Antibody Fv variants against UPF0235 protein Avin_03050

Target, UPF0235 protein Avin_03050: MSWYRWDGEDLILACHLQPKASKDEFAGLHGERLKIRLTAPPVEGKANAHLLAFLAGVFGVPKSQVSLESGESNRQKRVRIRRPRQLPALPGLAPRPDA

Starting Fv, numbered sequentially along each chain: VH: QLQLQESGPGLVKPSETLTLTCTVSGGSINSIFARWVWIRQPPGKGLEWIGHIGLAGGTEYNPSLKSRVTVSVDTSKNQFSLKLNSVAATDTALYYCARFDRKGLVWYKQIWGQGTLVTVSS VL: QSALTQPASVSGSPGQSITISCTGTSSDVGYFNYLSWYQQHPGKAPELMIYKVSKRPSGVSDRFSGSKSGNTASLTISGLQAEDEADYYCSSYTEGNQLVFGGGTKLTVL

A model of the two together, with the target as the first chain:
Amino acid sequence: MSWYRWDGEDLILACHLQPKASKDEFAGLHGERLKIRLTAPPVEGKANAHLLAFLAGVFGVPKSQVSLESGESNRQKRVRIRRPRQLPALPGLAPRPDA
Amino acid sequence: QLQLQESGPGLVKPSETLTLTCTVSGGSINSIFARWVWIRQPPGKGLEWIGHIGLAGGTEYNPSLKSRVTVSVDTSKNQFSLKLNSVAATDTALYYCARFDRKGLVWYKQIWGQGTLVTVSS
Amino acid sequence: QSALTQPASVSGSPGQSITISCTGTSSDVGYFNYLSWYQQHPGKAPELMIYKVSKRPSGVSDRFSGSKSGNTASLTISGLQAEDEADYYCSSYTEGNQLVFGGGTKLTVL
């Protein structure tokens, strides 16, 4: 199973969030999930908002194009990124076949 | 301006391990959009991708070499490395390191080293 | 898996146009638009001439153009010049996100 998939023009990420980190960073793959460390406190709404903002910056889209699809109160999260404009060099991450 | 320089042995005995290092200067090896690539070219032959390493230690390897190859990054030394186990005469080649930048969903900028010849001979 | 197939050699006269083909499969050339062309002069590292099928990096002459149809990509060099004499390689990504190169084409300018 891949930690990501394309749904049309949108990128779907399976993430595992670690709050209270010293910096925002990608921390590798663990099973079927991308581990993400964030400086945000482990307060549900703040950590989620921070995650979406971090991913928006990395994938080069406005925050309105990044949404949490599941895991609102869970460290295991599914995030949708609409029409990403850039891709980080993460393991196995490829653009859409017809892009 | 960013530059890459390969270093390592020019001669390796069969069955031993080849280790090459690529030193990055004029810029940081830390980039969320860069892949650090190893490519080789046997004398008089074509280019062969060996593998690369990117963000969060993500590696991809040529399936024909995957059982013998490791690519790694040492951020404190601003270097990345190739380790190729159990070498044979067919591993004799000019070895290049390179930086492939992904901007706008494509690899647009590339910076290549000069290449270093490695001969596998007893 | 599959090597990309290029003609071993092509030739042309100064001022003419030539085309170099690169044929793969639906799982590499036909799968992504990540097809690139490289020029390599003797003793030098390869230089990227075309990326994303048809785009030229800054500093590459508009005499170099690229296209793709199905599983075959083409590099066209117009207005041939002596310095165009070199080896040319195509490259693509496979469906499995692995980089592959063609076998190379030696261009001779007559």
């Amino acid at each position: 199973m891949s930690w990501y998939r394309w749904d049309g023009e949108d990128l779907i990420l399976a993430c595992h969030l670690q709050p209270k980190a010293s910096k925002d960073e990608f921390a590798g793959l663990h099973g079927e999930r991308l581990k993400i460390r964030l400086t945000a406190p482990p307060v549900e709404g703040k950590a989620n908002a921070h995650l979406l903002a971090f991913l928006a910056g990395v994938f080069g889209v406005p925050k309105s194009q990044v949404s949490l699809e599941s895991g609102e109160s869970n460290r295991q999260k599914r995030v949708r990124i609409r029409r990403p404009r850039q891709l980080p060099a993460l393991p196995g991450l490829a653009p859409r076949p017809d892009a | 301006q960013l530059q890459l320089q390969e270093s390592g042995p020019g001669l390796v005995k069969p069955s031993e391990t080849l280790t090459l290092t690529c030193t990055v200067s004029g810029g940081s090896i830390n980039s969320i959009f860069a892949r650090w690539v190893w490519i080789r070219q046997p004398p008089g032959k074509g280019l062969e991708w060996i593998g690369h390493i990117g963000l969060a230690g993500g590696t991809e390897y040529n399936p024909s070499l995957k059982s013998r190859v490791t690519v790694s990054v040492d951020t404190s030394k601003n270097q990345f490395s190739l380790k190729l186990n159990s070498v044979a005469a067919t591993d004799t080649a000019l070895y290049y390191c390179a930086r492939f930048d992904r901007k706008g969903l494509v690899w647009y900028k590339q910076i290549w080293g000069q290449g270093t010849l490695v001969t596998v001979s007893s | 898996q599959s090597a990309l197939t290029q003609p071993a050699s092509v030739s042309g006269s100064p001022g003419q146009s030539i085309t170099i083909s690169c044929t793969g499969t639906s799982s590499d050339v036909g799968y992504f638009n990540y097809l690139s062309w490289y020029q390599q002069h003797p003793g030098k590292a390869p230089e990227l001439m075309i990326y994303k099928v048809s785009k030229r990096p800054s500093g590459v002459s508009d005499r170099f153009s690229g296209s793709k149809s199905g599983n075959t990509a083409s590099l066209t060099i117009s207005g041939l010049q002596a310095e165009d004499e070199a080896d040319y390689y195509c490259s693509s990504y496979t469906e499995g996100n692995q980089l592959v190169f063609g076998g190379g084409t030696k261009l001779t300018v007559l």

All structures and outcomes here are computed, and none has been confirmed by experiment.

1. Is heavy-chain L55A harmful or helpful to the complex? Prediction: Helpful, compared with the starting design. Alanine gives up this CDR-H2 leucine's packing against target F26 and L90 but keeps the backbone hydrogen bond to target A89. Heavy-chain I32 gains target P88, while light-chain F32 loses target A94. The smaller side chain may let neighbouring loops settle better. This design becomes the reference.

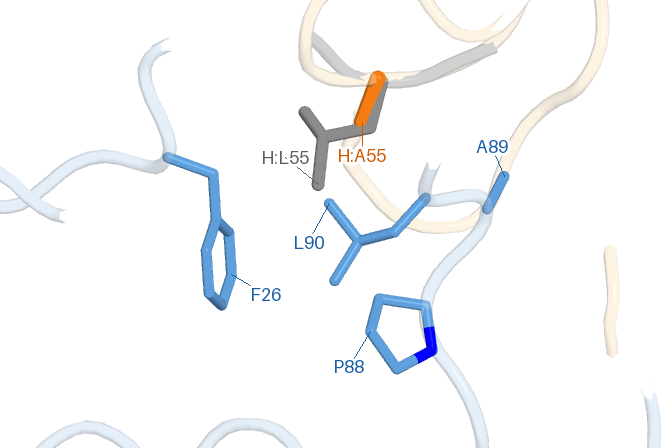
Heavy-chain L55A, with the old side chain in gray, the new one in orange and target F26, P88, A89 and L90 in blue. Dashes in these pictures mark polar contacts in a single prediction; the discussion ignores those that don't recur across predictions.

2. Does heavy-chain A56Y make the association less stable? Prediction: Yes, much less stable. This CDR-H2 alanine rests against target F26. Tyrosine adds a hydrogen bond to that residue's backbone and reaches target G28 and L90, but heavy-chain G104 loses its backbone bond to target L87. The ring may push the binder out of register.

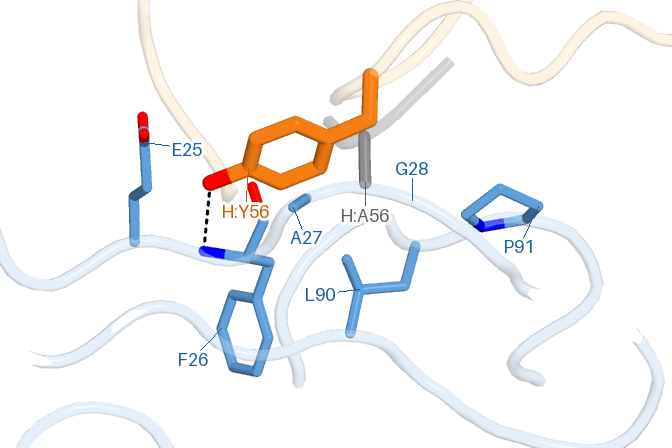
Heavy-chain A56Y with target F26, G28 and L90.

3. How does light-chain Y31L look for binding? Prediction: Unremarkable, with binding about unchanged. The CDR-L1 tyrosine lies against target P97, which leucine only grazes. A new contact between light-chain N97 and target G92 may compensate. The reference keeps tyrosine.

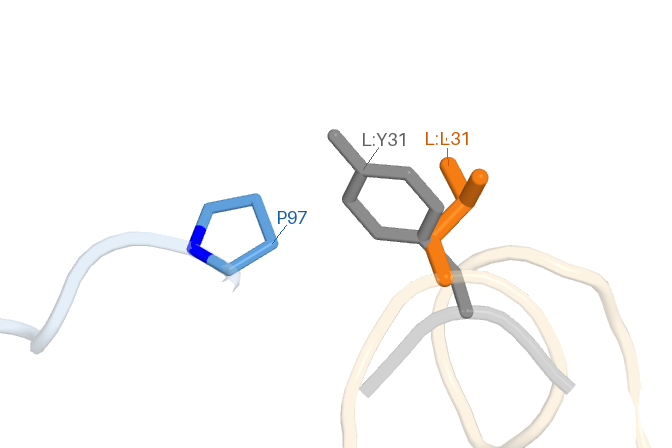
Light-chain Y31L beside target P97.

4. What verdict describes the binding consequence of heavy-chain F33V? Prediction: Decline, and a large one. The CDR-H1 phenylalanine covers target Q86, L87 and P88, whereas the valine design cannot be placed reliably on the target. A short, branched side chain probably cannot replace the ring's broad surface.

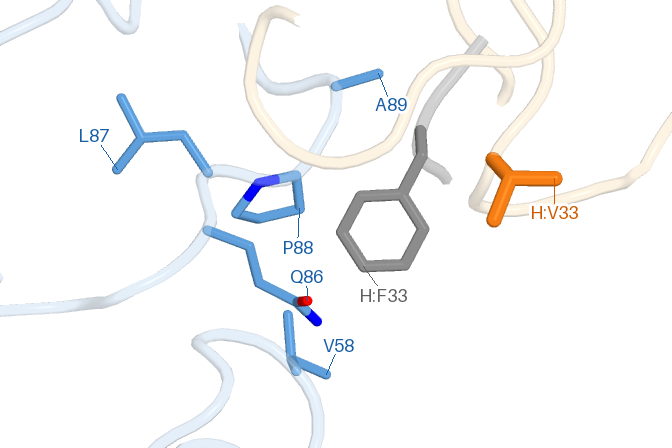
Heavy-chain F33V with target Q86, L87 and P88.

5. Which tag fits heavy-chain E60Y: better, worse or tie? Prediction: Worse, by far. The CDR-H2 glutamate only brushes target G92, yet with tyrosine the binding arrangement becomes uncertain. So marginal a contact does not explain the drop.

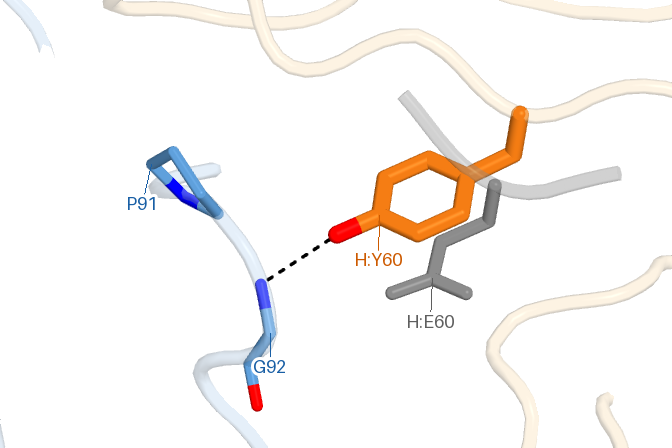
Heavy-chain E60Y near target P91 and G92.

6. Is the heavy-chain I32T design the better binder here? Prediction: No, it is worse. In CDR-H1, threonine keeps isoleucine's contact with target P88 and its backbone bond to target A89, but trades target V58 for F26. A smaller, more polar residue probably suits this hydrophobic patch less well.

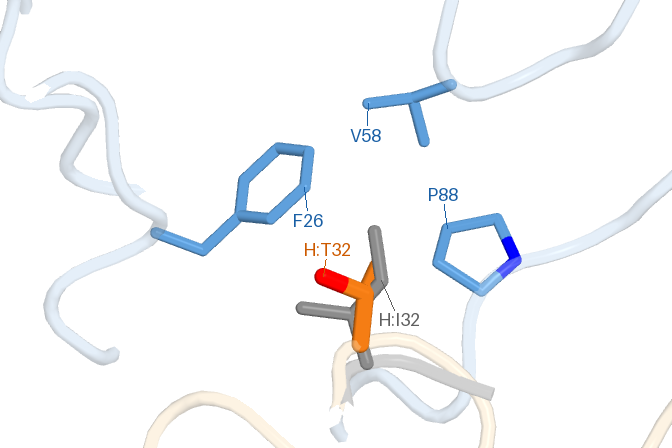
Heavy-chain I32T with target F26, V58 and P88.

7. Does heavy-chain G58F help or harm the complex? Prediction: It harms it greatly. The CDR-H2 glycine skims target P91, while phenylalanine packs against target G28, L29 and P91. Contacts also appear elsewhere, with target A27, L90 and G92. These gains do not explain the outcome; the loop may need glycine's flexibility.

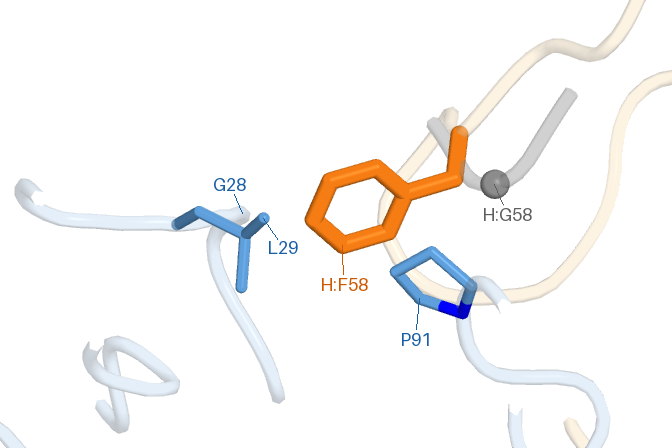
Heavy-chain G58F with target G28, L29 and P91.

8. Does heavy-chain G54K destabilize the association? Prediction: Yes, severely. This CDR-H2 glycine makes only glancing contact with target A89, and the lysine design has no dependable bound arrangement. There may be too little room for a side chain here.

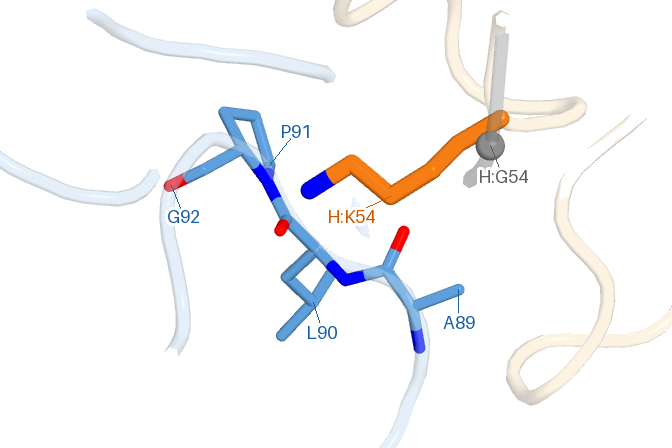
Heavy-chain G54K laid onto the earlier design's pose, with target A89, L90, P91 and G92.

9. How does light-chain E95Y look for binding? Prediction: Poor; binding deteriorates sharply. The CDR-L3 glutamate has no consistent contact with the target, and the tyrosine design's placement is uncertain, so the contacts offer no explanation.

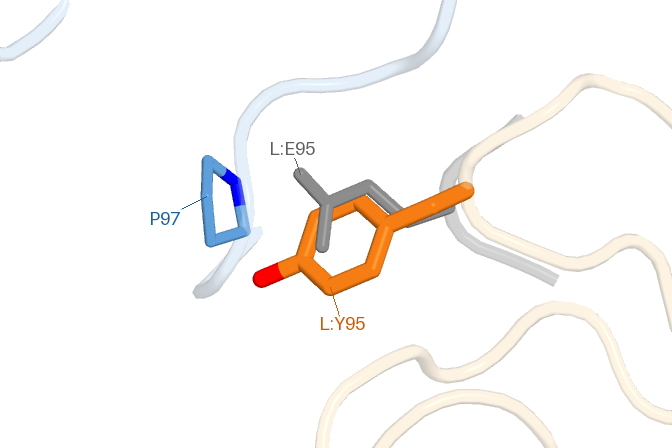
Light-chain E95Y with target P97.

10. What does light-chain G30R mean for binding? Prediction: Improvement. The CDR-L1 glycine has no lasting target contact, and arginine just reaches target P97, while light-chain F32 loses its packing on that proline. These small shifts leave the gain unexplained. The substitution joins heavy-chain L55A in the reference.

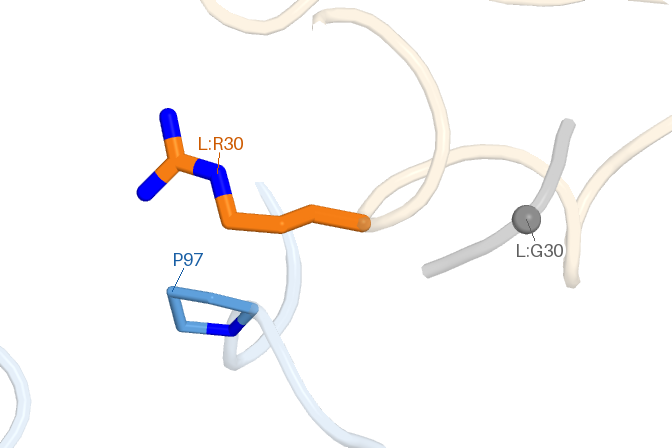
Light-chain G30R beside target P97, with the old binder laid onto the new pose.

11. Is heavy-chain K103V tagged better, worse or tie? Prediction: Better. Neither residue at this CDR-H3 position engages the target steadily. However, light-chain Y31 now packs against target P95 and hydrogen-bonds to its backbone, and light-chain N97 bonds to the backbone of target G92. The benefit seems indirect, perhaps arising from loop shape or the removed charge. The reference takes on this substitution too.

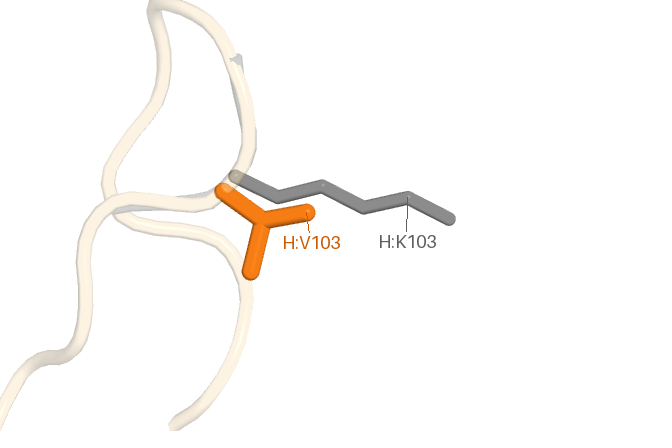
Heavy-chain K103V, with no target residue close enough to draw.

12. Does heavy-chain F33I give the better binder? Prediction: No, a far worse one. Isoleucine retains target Q86 but lets go of L87 and P88. Heavy-chain I32, G104 and W107 also lose their respective contacts with target V58, L87 and A89, although the light chain gains target A94 and R96. Together with the valine result, this suggests that the aromatic ring seats the surrounding interface.

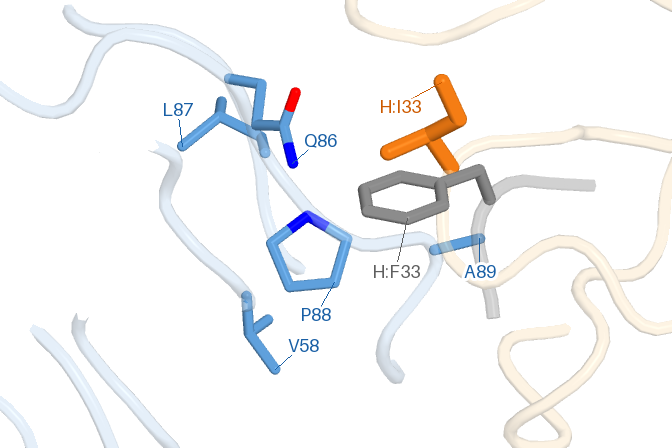
Heavy-chain F33I with target V58, Q86, L87, P88 and A89.

13. Is heavy-chain G54I harmful or helpful to the complex? Prediction: Harmful. Where glycine hardly meets target A89, isoleucine packs against target A89, L90 and P91. However, heavy-chain A55 loses its backbone bond to target A89, and heavy-chain I32 and A56 lose target P88 and F26, respectively. As with lysine, crowding is a plausible cause.

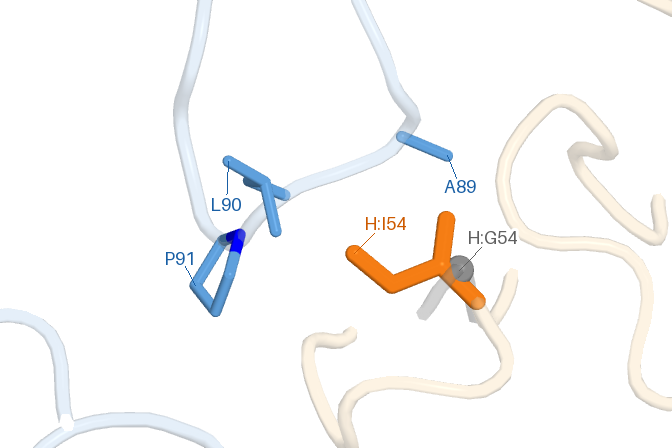
Heavy-chain G54I with target A89, L90 and P91.

14. Does heavy-chain G104E make the association less stable? Prediction: Yes, far less stable. The CDR-H3 glycine forms a backbone hydrogen bond with target L87; glutamate loses it and merely grazes target R85 and Q86. Among other rearrangements, light-chain Y31 loses its bond to target P95, while light-chain Y34 gains one to target R96. A side chain here probably keeps the backbones apart.

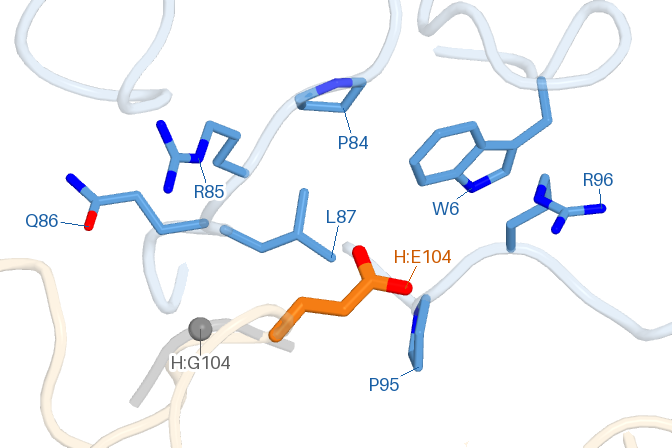
Heavy-chain G104E with target R85, Q86 and L87.

15. How does light-chain Y34W look for binding? Prediction: Unremarkable; binding stays about the same. Either ring at this CDR-L1 position rests on target P95, consistent with the way aromatic faces pack against proline. Light-chain R30 loses a backbone bond that it makes to target D98 in the reference, at little apparent cost. Tyrosine stays.

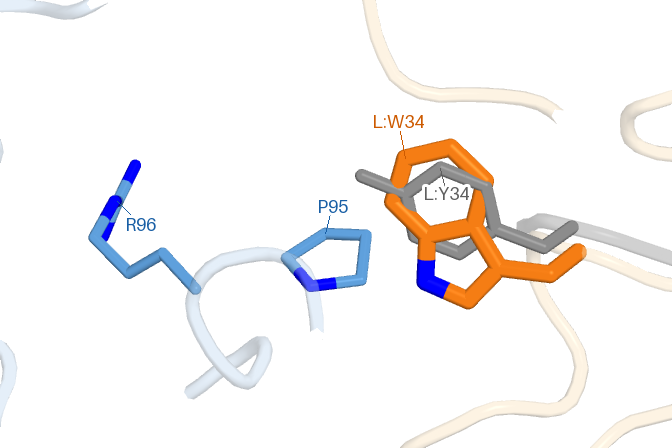
Light-chain Y34W with target P95 and R96.

16. Which word sums up the effect of heavy-chain G104L on binding? Prediction: Decline. Like glutamate, leucine exchanges glycine's backbone bond with target L87 for faint contact with target R85 and Q86. The light chain again loses its bond to target P95 and gains one to R96. Since charged and nonpolar replacements both fare worse, glycine's size or flexibility probably matters.

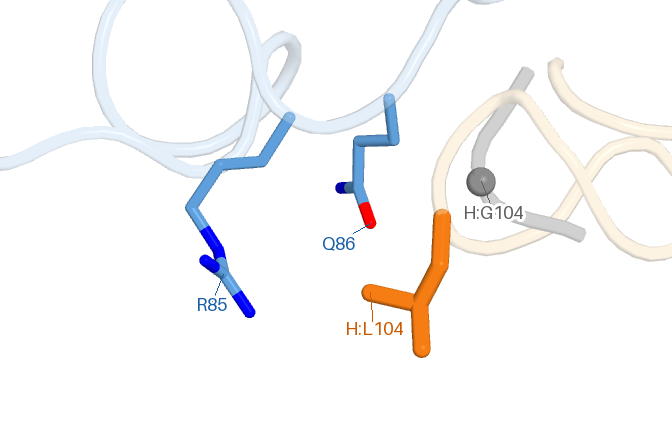
Heavy-chain G104L with target R85 and Q86.

17. Better, worse or tie: which describes heavy-chain I32W? Prediction: Worse. In the current reference, isoleucine contacts target F26, V58 and P88. Tryptophan swaps target P88 for F54 and keeps the backbone bond to target A89. Heavy-chain R102 gains a bond to the backbone of target L87, and light-chain Y31 reaches target R96. With threonine also worse, the patch seems to prefer a medium-sized hydrophobic residue.

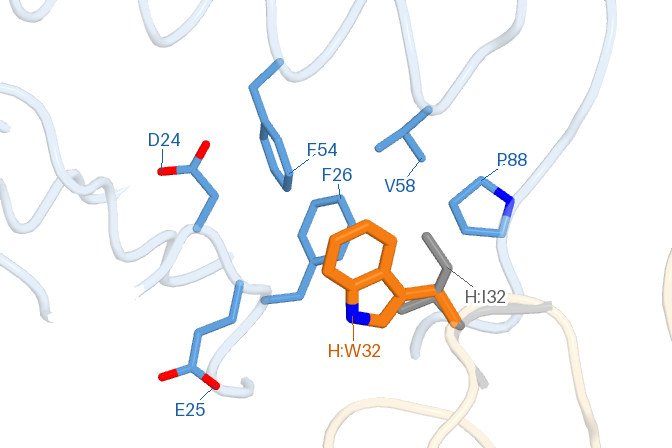
Heavy-chain I32W with target F26, F54, V58 and P88.

The best design overall carries heavy-chain L55A and K103V with light-chain G30R. It is predicted to bind far better than the starting design, and its interface is modelled with confidence.

Its sequence: VH: QLQLQESGPGLVKPSETLTLTCTVSGGSINSIFARWVWIRQPPGKGLEWIGHIGAAGGTEYNPSLKSRVTVSVDTSKNQFSLKLNSVAATDTALYYCARFDRVGLVWYKQIWGQGTLVTVSS VL: QSALTQPASVSGSPGQSITISCTGTSSDVRYFNYLSWYQQHPGKAPELMIYKVSKRPSGVSDRFSGSKSGNTASLTISGLQAEDEADYYCSSYTEGNQLVFGGGTKLTVL

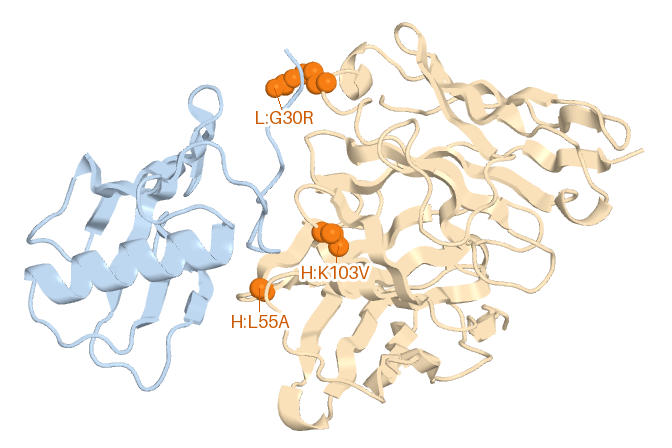
The whole final complex, with the target in pale blue, the binder in pale orange and side chains that differ from the start as orange spheres.

What does this target want from a binder? The predictions favor one that follows the target's loop from Q86 to D98, hydrogen-bonding to its backbone and covering its prolines. On the heavy chain, they favor aromatic F33 against target Q86, L87 and P88, and medium-sized, hydrophobic I32 against target F26, V58 and P88. Small residues suit the close approaches: glycine at heavy-chain 54, 58 and 104, and alanine at 55 and 56. Valine is preferred to lysine at heavy-chain 103, apparently indirectly. Heavy-chain R102, L105 and W107 also line the target loop, though no substitution tests them.

On the light chain, Y31 and Y34 cover the target's P95 and P97 region, with leucine tolerated at the former and tryptophan at the latter. Arginine is favored over glycine at light-chain 30, beside target P97 and D98, while light-chain N33 and N97 hydrogen-bond to target D98 and G92, respectively.

The predictions argue against removing the heavy-chain F33 ring, enlarging the small CDR-H2 and CDR-H3 residues, or putting tyrosine in place of heavy-chain E60 or light-chain E95. Extra packing is a poor trade in these models when it costs a backbone hydrogen bond to target L87 or A89.